# Fitting a nanobody to a DUF2384 domain-containing protein

The binder covers a surface of helices and adjoining loops, where aromatic and aliphatic side chains lie beside charged groups and exposed backbone. This surface belongs to a DUF2384 domain-containing protein from Pseudomonadota, and the sequence shown may be a single domain of it.

Target: MNYKRIFLAGPLERIRMVKEGLPAAQAKQIIADLDMPINTAGWLVHVPVSTFNRKVKNSEVLAPDVSERFLGLAKLIGQVQAMVEESGNPEGFNAKLWTARWLNEPLPAFGGAAPVELMDTMEGQALVSTTLARMQSGAYA

Starting nanobody: EVQLVESGGGLVQAGESLRLSCAASGSSSSIFYGGWYRQPPGKQREGVAAIGLGGGTDYAESVKGRFAISKANAKNTVYLQMNSLRPEDTAVYYCKVWISNDWYWGQGTQVTVSS

Computed backbone of the complex, before any changes:
């Protein structure tokens, strides 16, 4: 999955991806890339594990609401990747690993909540993305 | 091996200032993300301030306008300038940085603010 492409896609293209449905196999890859705890993944998938595994095996797509949540996670990873590449492409930086760990870091702006706690709603995802973008801004080094 | 050295803590009176430093050594990589956390006596550790790769900052509401986080990339150092200190700022302060694809914690430095 090309996370940076998802981040850089226009909003109409992302809407189309949601309406077509995200392949269950790609959601599984996002869960793995983020080393996501089983409990957190359950909140995002909203179906029994056996149903999710069947959709993966049968190359099925997810419902639009589930697809939108996972595309938001993919977009966030892509946002981190783009941010690193714009700063001079630090060799060896692992955007997936940083994102996985940062999602679990309590933030001062969130009153001690971790970003992952906000990712199950679209308003929460927007707040997390905006917060990350604000932290990217700054003076020349 | 990455090592963090914290400094600048101590005992001060209310209204005074302190500057904490957290210097990373043992890596050629820049600090990607830095933060300061504190643990007041008998309380849970809480986030105080964070600074990202491009220098954008974020603060706990209780310290906005009084504390300032900054970094010096050439020195791989994160700073916390603490002004207008209050007794409730008394805590062990910890830096935490992302460098070389991992998190590193400082050992903690005591800040005590007397009335």

Every structure and binding outcome here is computed, not measured. Numbering is sequential along each chain and follows no antibody scheme. Each variant is built on, and compared with, the incumbent, the best design so far. Replacements are always in the binder.

## G54H

With G54H, the binder is predicted to bind less strongly. In CDR2, G54 grazes the target from M135 to G138, whereas histidine rests against target S87 and Q136. The added contact brings no benefit, so the starting design stays.

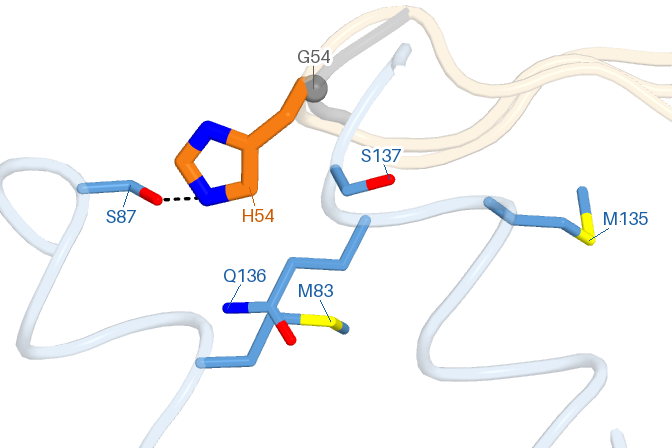
G54H near target S87, M135 and Q136, with the old side chain gray, the new one orange and target residues blue. Only one of the repeated predictions is pictured each time, with dashes for its possible hydrogen bonds; only those that persist from model to model count as bonds in the text.

## G52M

For predicted binding, G52M is about neutral. CDR2 glycine only brushes target M135, while methionine reaches target M83, W98, L132 and M135. Binder Y33 loses its hydrogen bond to target W102, so gains and losses may cancel. The replacement is not kept.

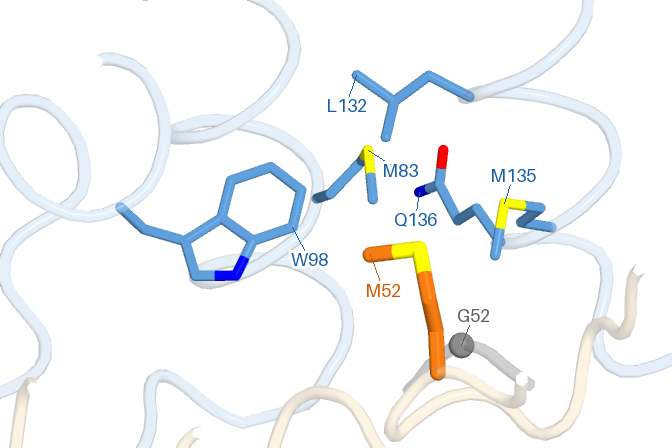
G52M with target M83, W98, L132 and M135.

## Y33F+G56F+N101S+W103H

Introduced together, Y33F+G56F+N101S+W103H greatly impair predicted binding. Each original residue hydrogen-bonds to the target: Y33 to W102, G56 to the M135 backbone, N101 to the G92 and N94 backbone, and W103 to E105. The variant cannot be placed reliably, and no single replacement can be blamed.

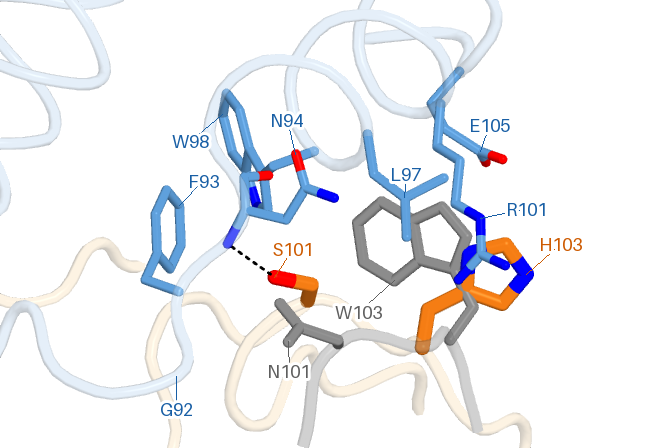
N101S and W103H with target G92, N94, R101 and E105.

## G54S

With G54S, the modelled association deteriorates sharply. Where glycine makes only glancing contact, serine lies against target Q136 and hydrogen-bonds to its backbone. The bond from binder Y33 to target W102 disappears, but it also does so in the neutral G52M, so the contacts do not explain the drop. The loop may need a backbone shape that glycine adopts most easily.

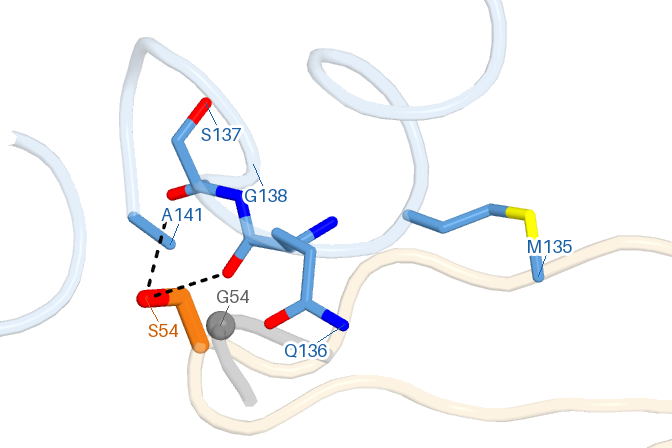
G54S with target M135, Q136 and S137.

## D58V

If the binder carries D58V, it is expected to bind more strongly. In CDR2, aspartate touches target A109 and M135 and hydrogen-bonds to the A109 backbone. Valine gives up that bond, keeps both neighbours and adds target L107. This nonpolar patch plausibly suits a small hydrocarbon better than a charge that must shed water. The variant becomes the incumbent.

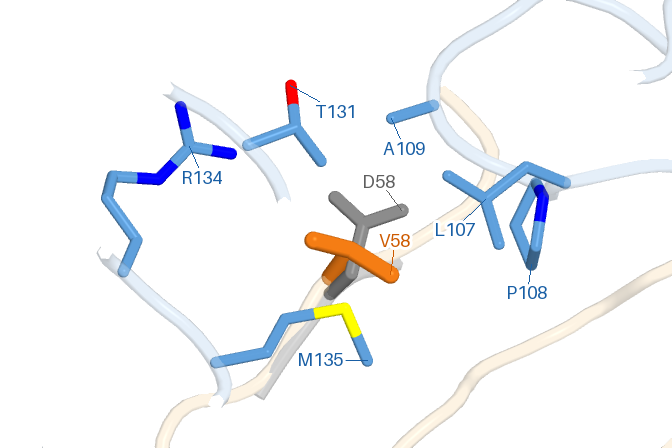
D58V with target L107, A109 and M135.

## F32V

As far as predicted binding goes, F32V is highly detrimental. The CDR1 phenylalanine sits against target M83, V84, F93 and W98, and with valine no dependable binding position emerges. The shorter side chain probably cannot span this hydrophobic cluster.

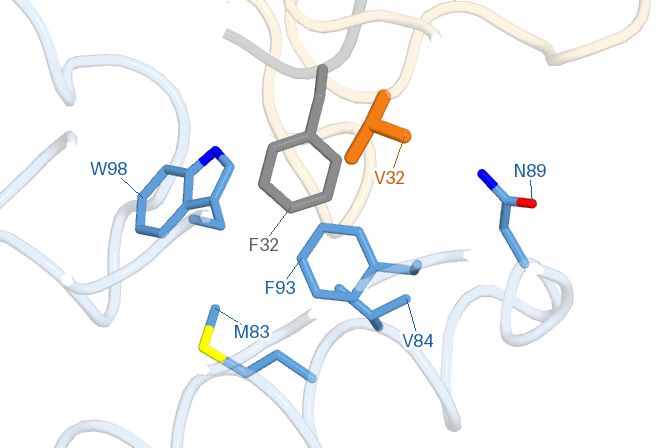
F32V with target M83, V84, F93 and W98.

## S29F+T57A+V58D+W103F

When introduced, S29F+T57A+V58D+W103F impair computed binding. Binder positions 29 and 57 make no lasting contact before or after. Aspartate at 58 regains its bond to target A109 but loses target L107 and M135, and F103 keeps target R101 but leaves E105.

Elsewhere, binder Y37 gains a hydrogen bond to target E105, binder Y33 loses its bond to target W102, and binder N101 releases target G92 and F93. Undoing D58V probably contributes, though its share is not isolated.

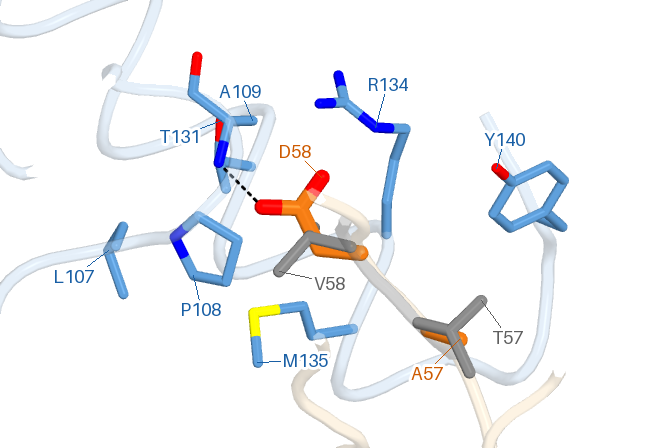
V58D and T57A with target L107, A109 and M135.

## G52A+V58I+Y59K+W103I

With G52A+V58I+Y59K+W103I, the predicted association weakens severely. Binder G52 and Y59 only skim the target in the incumbent, while V58 meets target L107, A109 and M135, and W103 meets target R101 and E105. The variant has no trustworthy placement, leaving the cause unresolved.

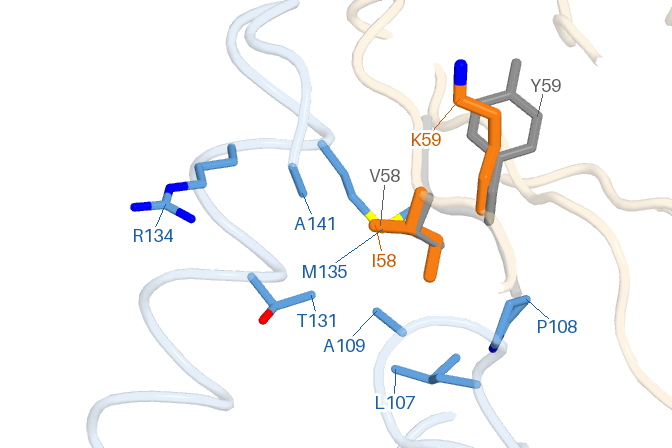
V58I and Y59K with target L107, P108, A109 and M135.

## I51F+L53I+G54T+V58R

Given I51F+L53I+G54T+V58R, the binder is predicted to bind far less strongly. Beforehand, binder I51 and G54 lightly touch target M135, L53 leans on target S87, and V58 occupies its nonpolar patch. Afterwards, the binding position is uncertain. Losing glycine at 54 and placing a charge at 58 are both plausible causes.

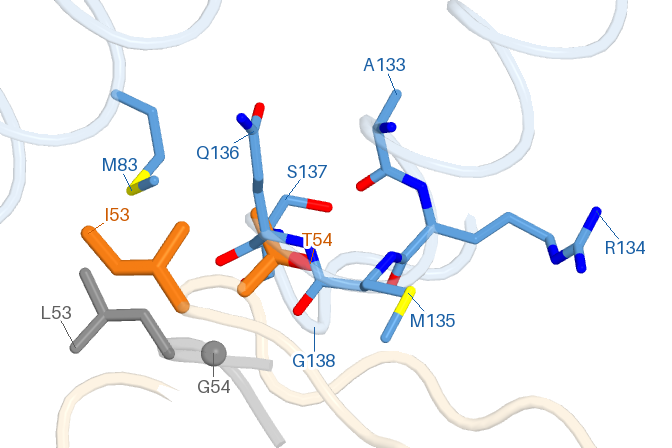
G54T and L53I, laid onto the earlier design's pose, with target M83, M135 and Q136.

## Y33D+G52A+G56L+W98I

For modelled binding, Y33D+G52A+G56L+W98I is very harmful. In the incumbent, binder Y33 contacts target W98, W102 and M135, binder W98 contacts target L97, W98 and R101, and the two glycines make only faint contact. No reliable complex is found for the variant. Removing both aromatic side chains may strip away too much hydrophobic surface, but their effects are not separated from the rest.

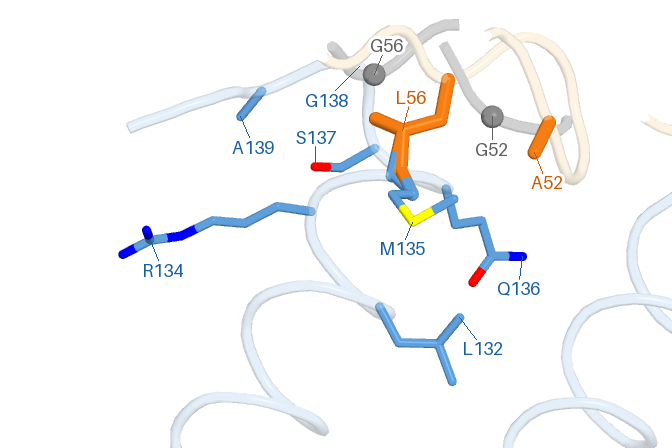
G56L and G52A with target R134, M135 and Q136.

## T57G

Introducing T57G improves predicted binding. The CDR2 threonine has no persistent target contact, and glycine merely brushes target Y140 and A141. Framework residue Y37 of the binder gains a hydrogen bond to target E105, while binder N101 slips off target F93. The benefit may be indirect, with a freer backbone letting the binder settle differently. The incumbent now carries T57G+D58V.

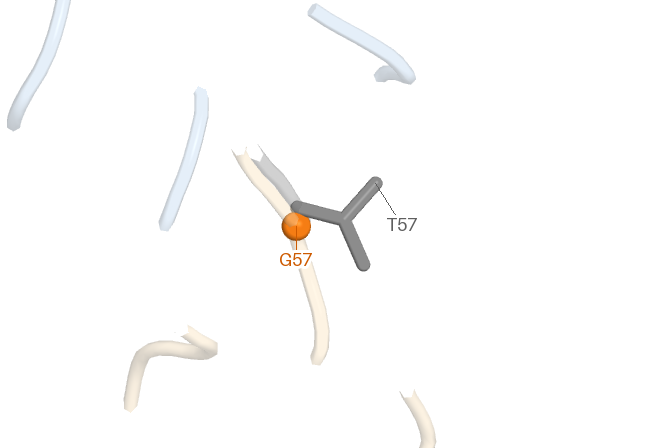
T57G, with no target residue close enough to be drawn.

## W98R

With W98R, the computed association deteriorates greatly. This CDR3 tryptophan lies against target L97, W98 and R101, and the arginine variant finds no convincing placement. Arginine removes a broad nonpolar face and could bring positive charge near target R101, either of which may explain the result.

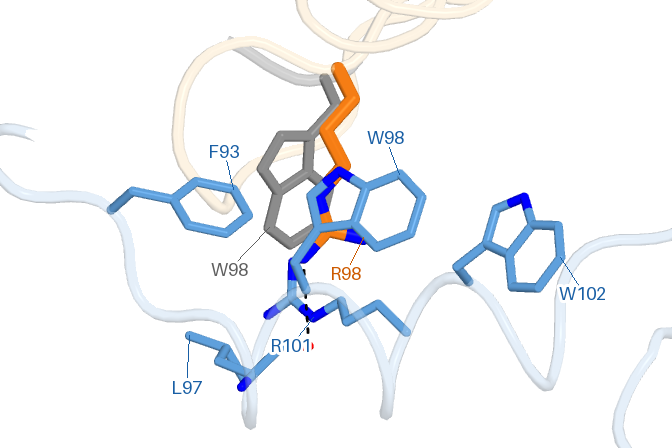
Binder replacement W98R with target L97, W98 and R101.

## F32L

With F32L in place, the binder is expected to bind less strongly. Leucine keeps target F93 and picks up P90 but loses V84 and W98. Binder D102 gains a salt bridge to target R101, while target E105 loses its hydrogen bond from binder Y37 and its packing with binder K96. As with valine, an aliphatic side chain seems a poor substitute for the ring.

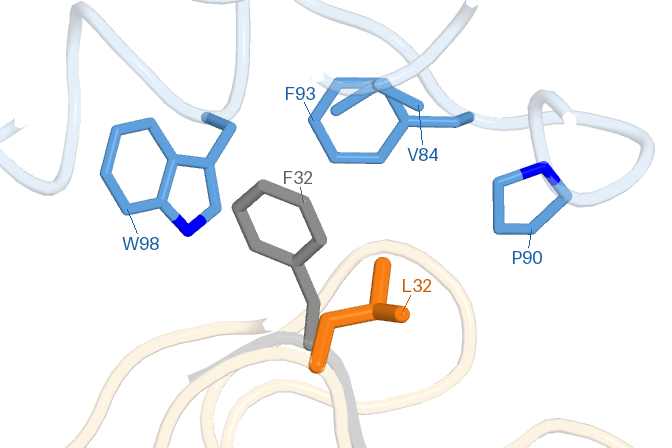
F32L with target V84, P90, F93 and W98.

## Y33T+G56L+Y59I+K96Y

In the predictions, Y33T+G56L+Y59I+K96Y is strongly detrimental to binding. The replacements remove the binder's ring at 33, the glycine bonded to the target M135 backbone, the tyrosine now resting on target Y140, and the lysine paired with target E105. Without a credible bound arrangement, their contributions cannot be told apart.

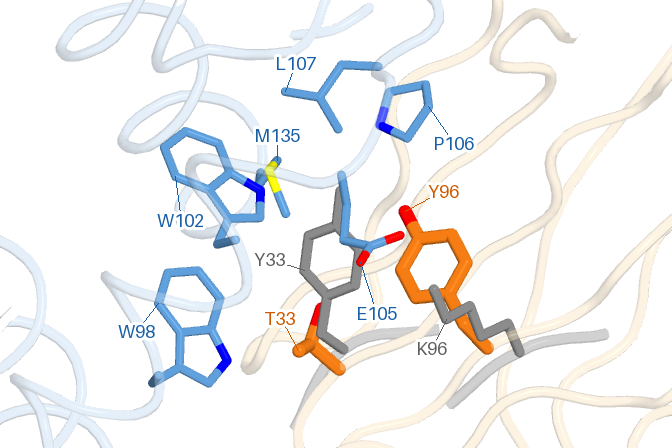
Y33T and K96Y with target W98, W102, E105 and M135.

## F32L+Y33F+A50P+G56N

Together, F32L+Y33F+A50P+G56N severely impair modelled binding. The binder shifts: L32 loses target W98, and F33 leaves target W102 for V84 and F93. P50 loses alanine's light contacts, and N56 lacks glycine's backbone bond to target M135.

Binder L53 now engages target M83 and M135, and binder W98 reaches target F93. However, binder V58 leaves target L107, and binder K96 and W103 no longer nestle against target E105. The new contacts apparently do not compensate.

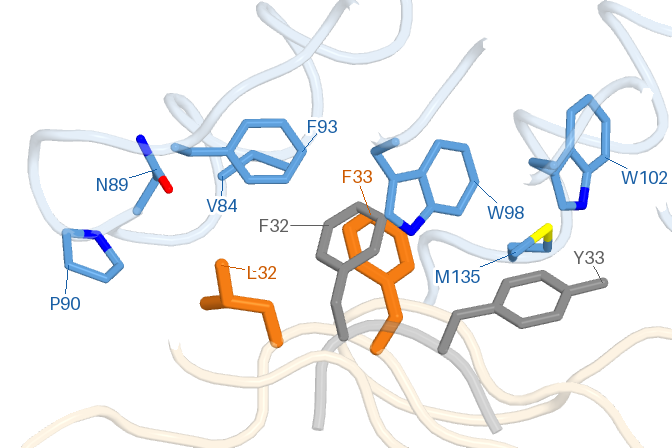
Y33F and F32L with target V84, F93, W98 and W102.

## F32W+G52L+L53K+D102K

With F32W+G52L+L53K+D102K, the predicted association improves. W32 keeps phenylalanine's partners and adds target M83. Where glycine hardly made contact, L52 fits against target W98, L132, M135 and Q136 and forms a backbone hydrogen bond with M135. Binder position 53 stays peripheral, and 102 has no stable contact before or after.

Binder G55 and G56 gain backbone bonds to target Q136, binder V58 trades target L107 for R134, and binder Y33 loses its bond to target W102. Fuller hydrophobic packing and backbone pairing are likely explanations, but no replacement is isolated. All four pass into the incumbent.

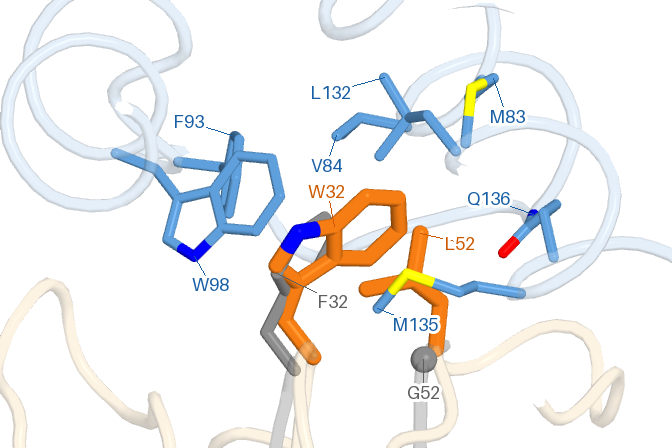
F32W and G52L with target M83, F93, W98, L132 and M135.

## G56I

If the binder takes G56I, it is predicted to bind less strongly. Glycine's backbone bonds to target M135 and Q136 give way to isoleucine contacts with target G138 and A141. Binder G54 also loses its bond to target Q136, and binder V58 leaves target R134. The branched side chain seems to disturb the loop's close fit, and glycine stays.

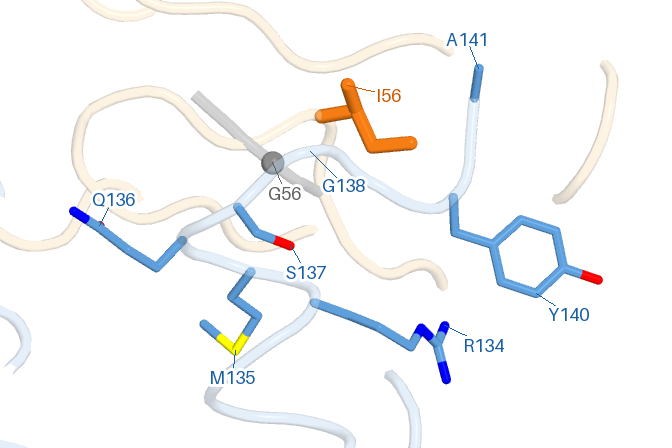
G56I with target M135, Q136, G138 and A141.

## Y33V

For computed binding, Y33V is highly detrimental. Tyrosine spans target W98, W102 and M135, whereas valine reaches only W98. Target E105 also loses its hydrogen bond from binder Y37 and its packing with binder K96. The incumbent already lacks the Y33 hydrogen bond, so the missing ring is the likelier cause.

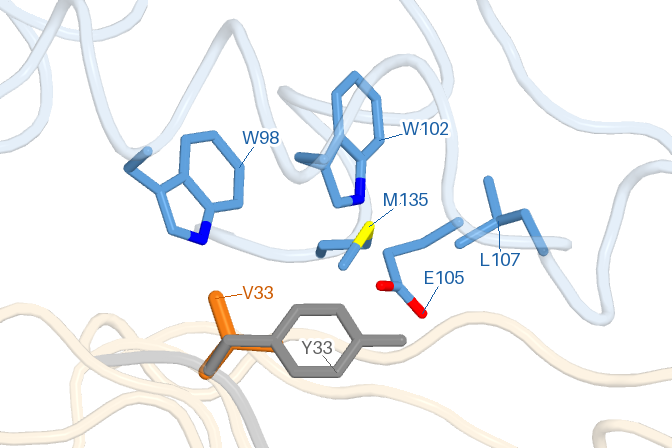
Y33V with target W98, W102, E105 and M135.

## The resulting design

The best design carries F32W+G52L+L53K+T57G+D58V+D102K. It is predicted to bind far better than the start, with a confidently modelled interface.

Final sequence: EVQLVESGGGLVQAGESLRLSCAASGSSSSIWYGGWYRQPPGKQREGVAAILKGGGGVYAESVKGRFAISKANAKNTVYLQMNSLRPEDTAVYYCKVWISNKWYWGQGTQVTVSS

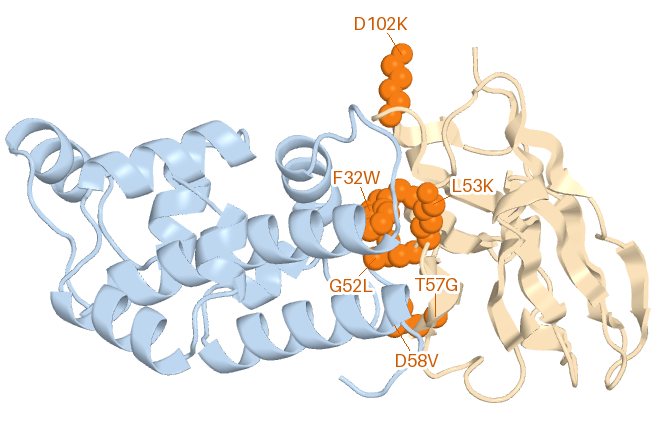
The final complex, with the target pale blue, the binder pale orange and side chains that differ from the start as orange spheres.

## What this target wants

The predictions favor aromatic side chains at binder positions 32, 33 and 98, gathered around target W98 and its hydrophobic neighbours. Valine at 58 is preferred to aspartate beside target A109 and M135. Position 52 accommodates a larger nonpolar side chain, although methionine alone is neutral and leucine is tested only in combination.

They also favor a glycine-rich CDR2. Binder G54, G55 and G56 use their backbone to hydrogen-bond to the target at M135 and Q136, and glycine outperforms threonine at 57. In the final model, binder Y37, K96 and W103 meet target E105 through a hydrogen bond, a salt bridge and packing, respectively, while binder N101 bonds to the backbone of target G92 and N94. None of these last four binder positions is tested alone.

The predictions argue against smaller aliphatic residues at 32 or 33, arginine at 98, and replacing glycine at 54 or 56, even when the new side chain makes contacts of its own.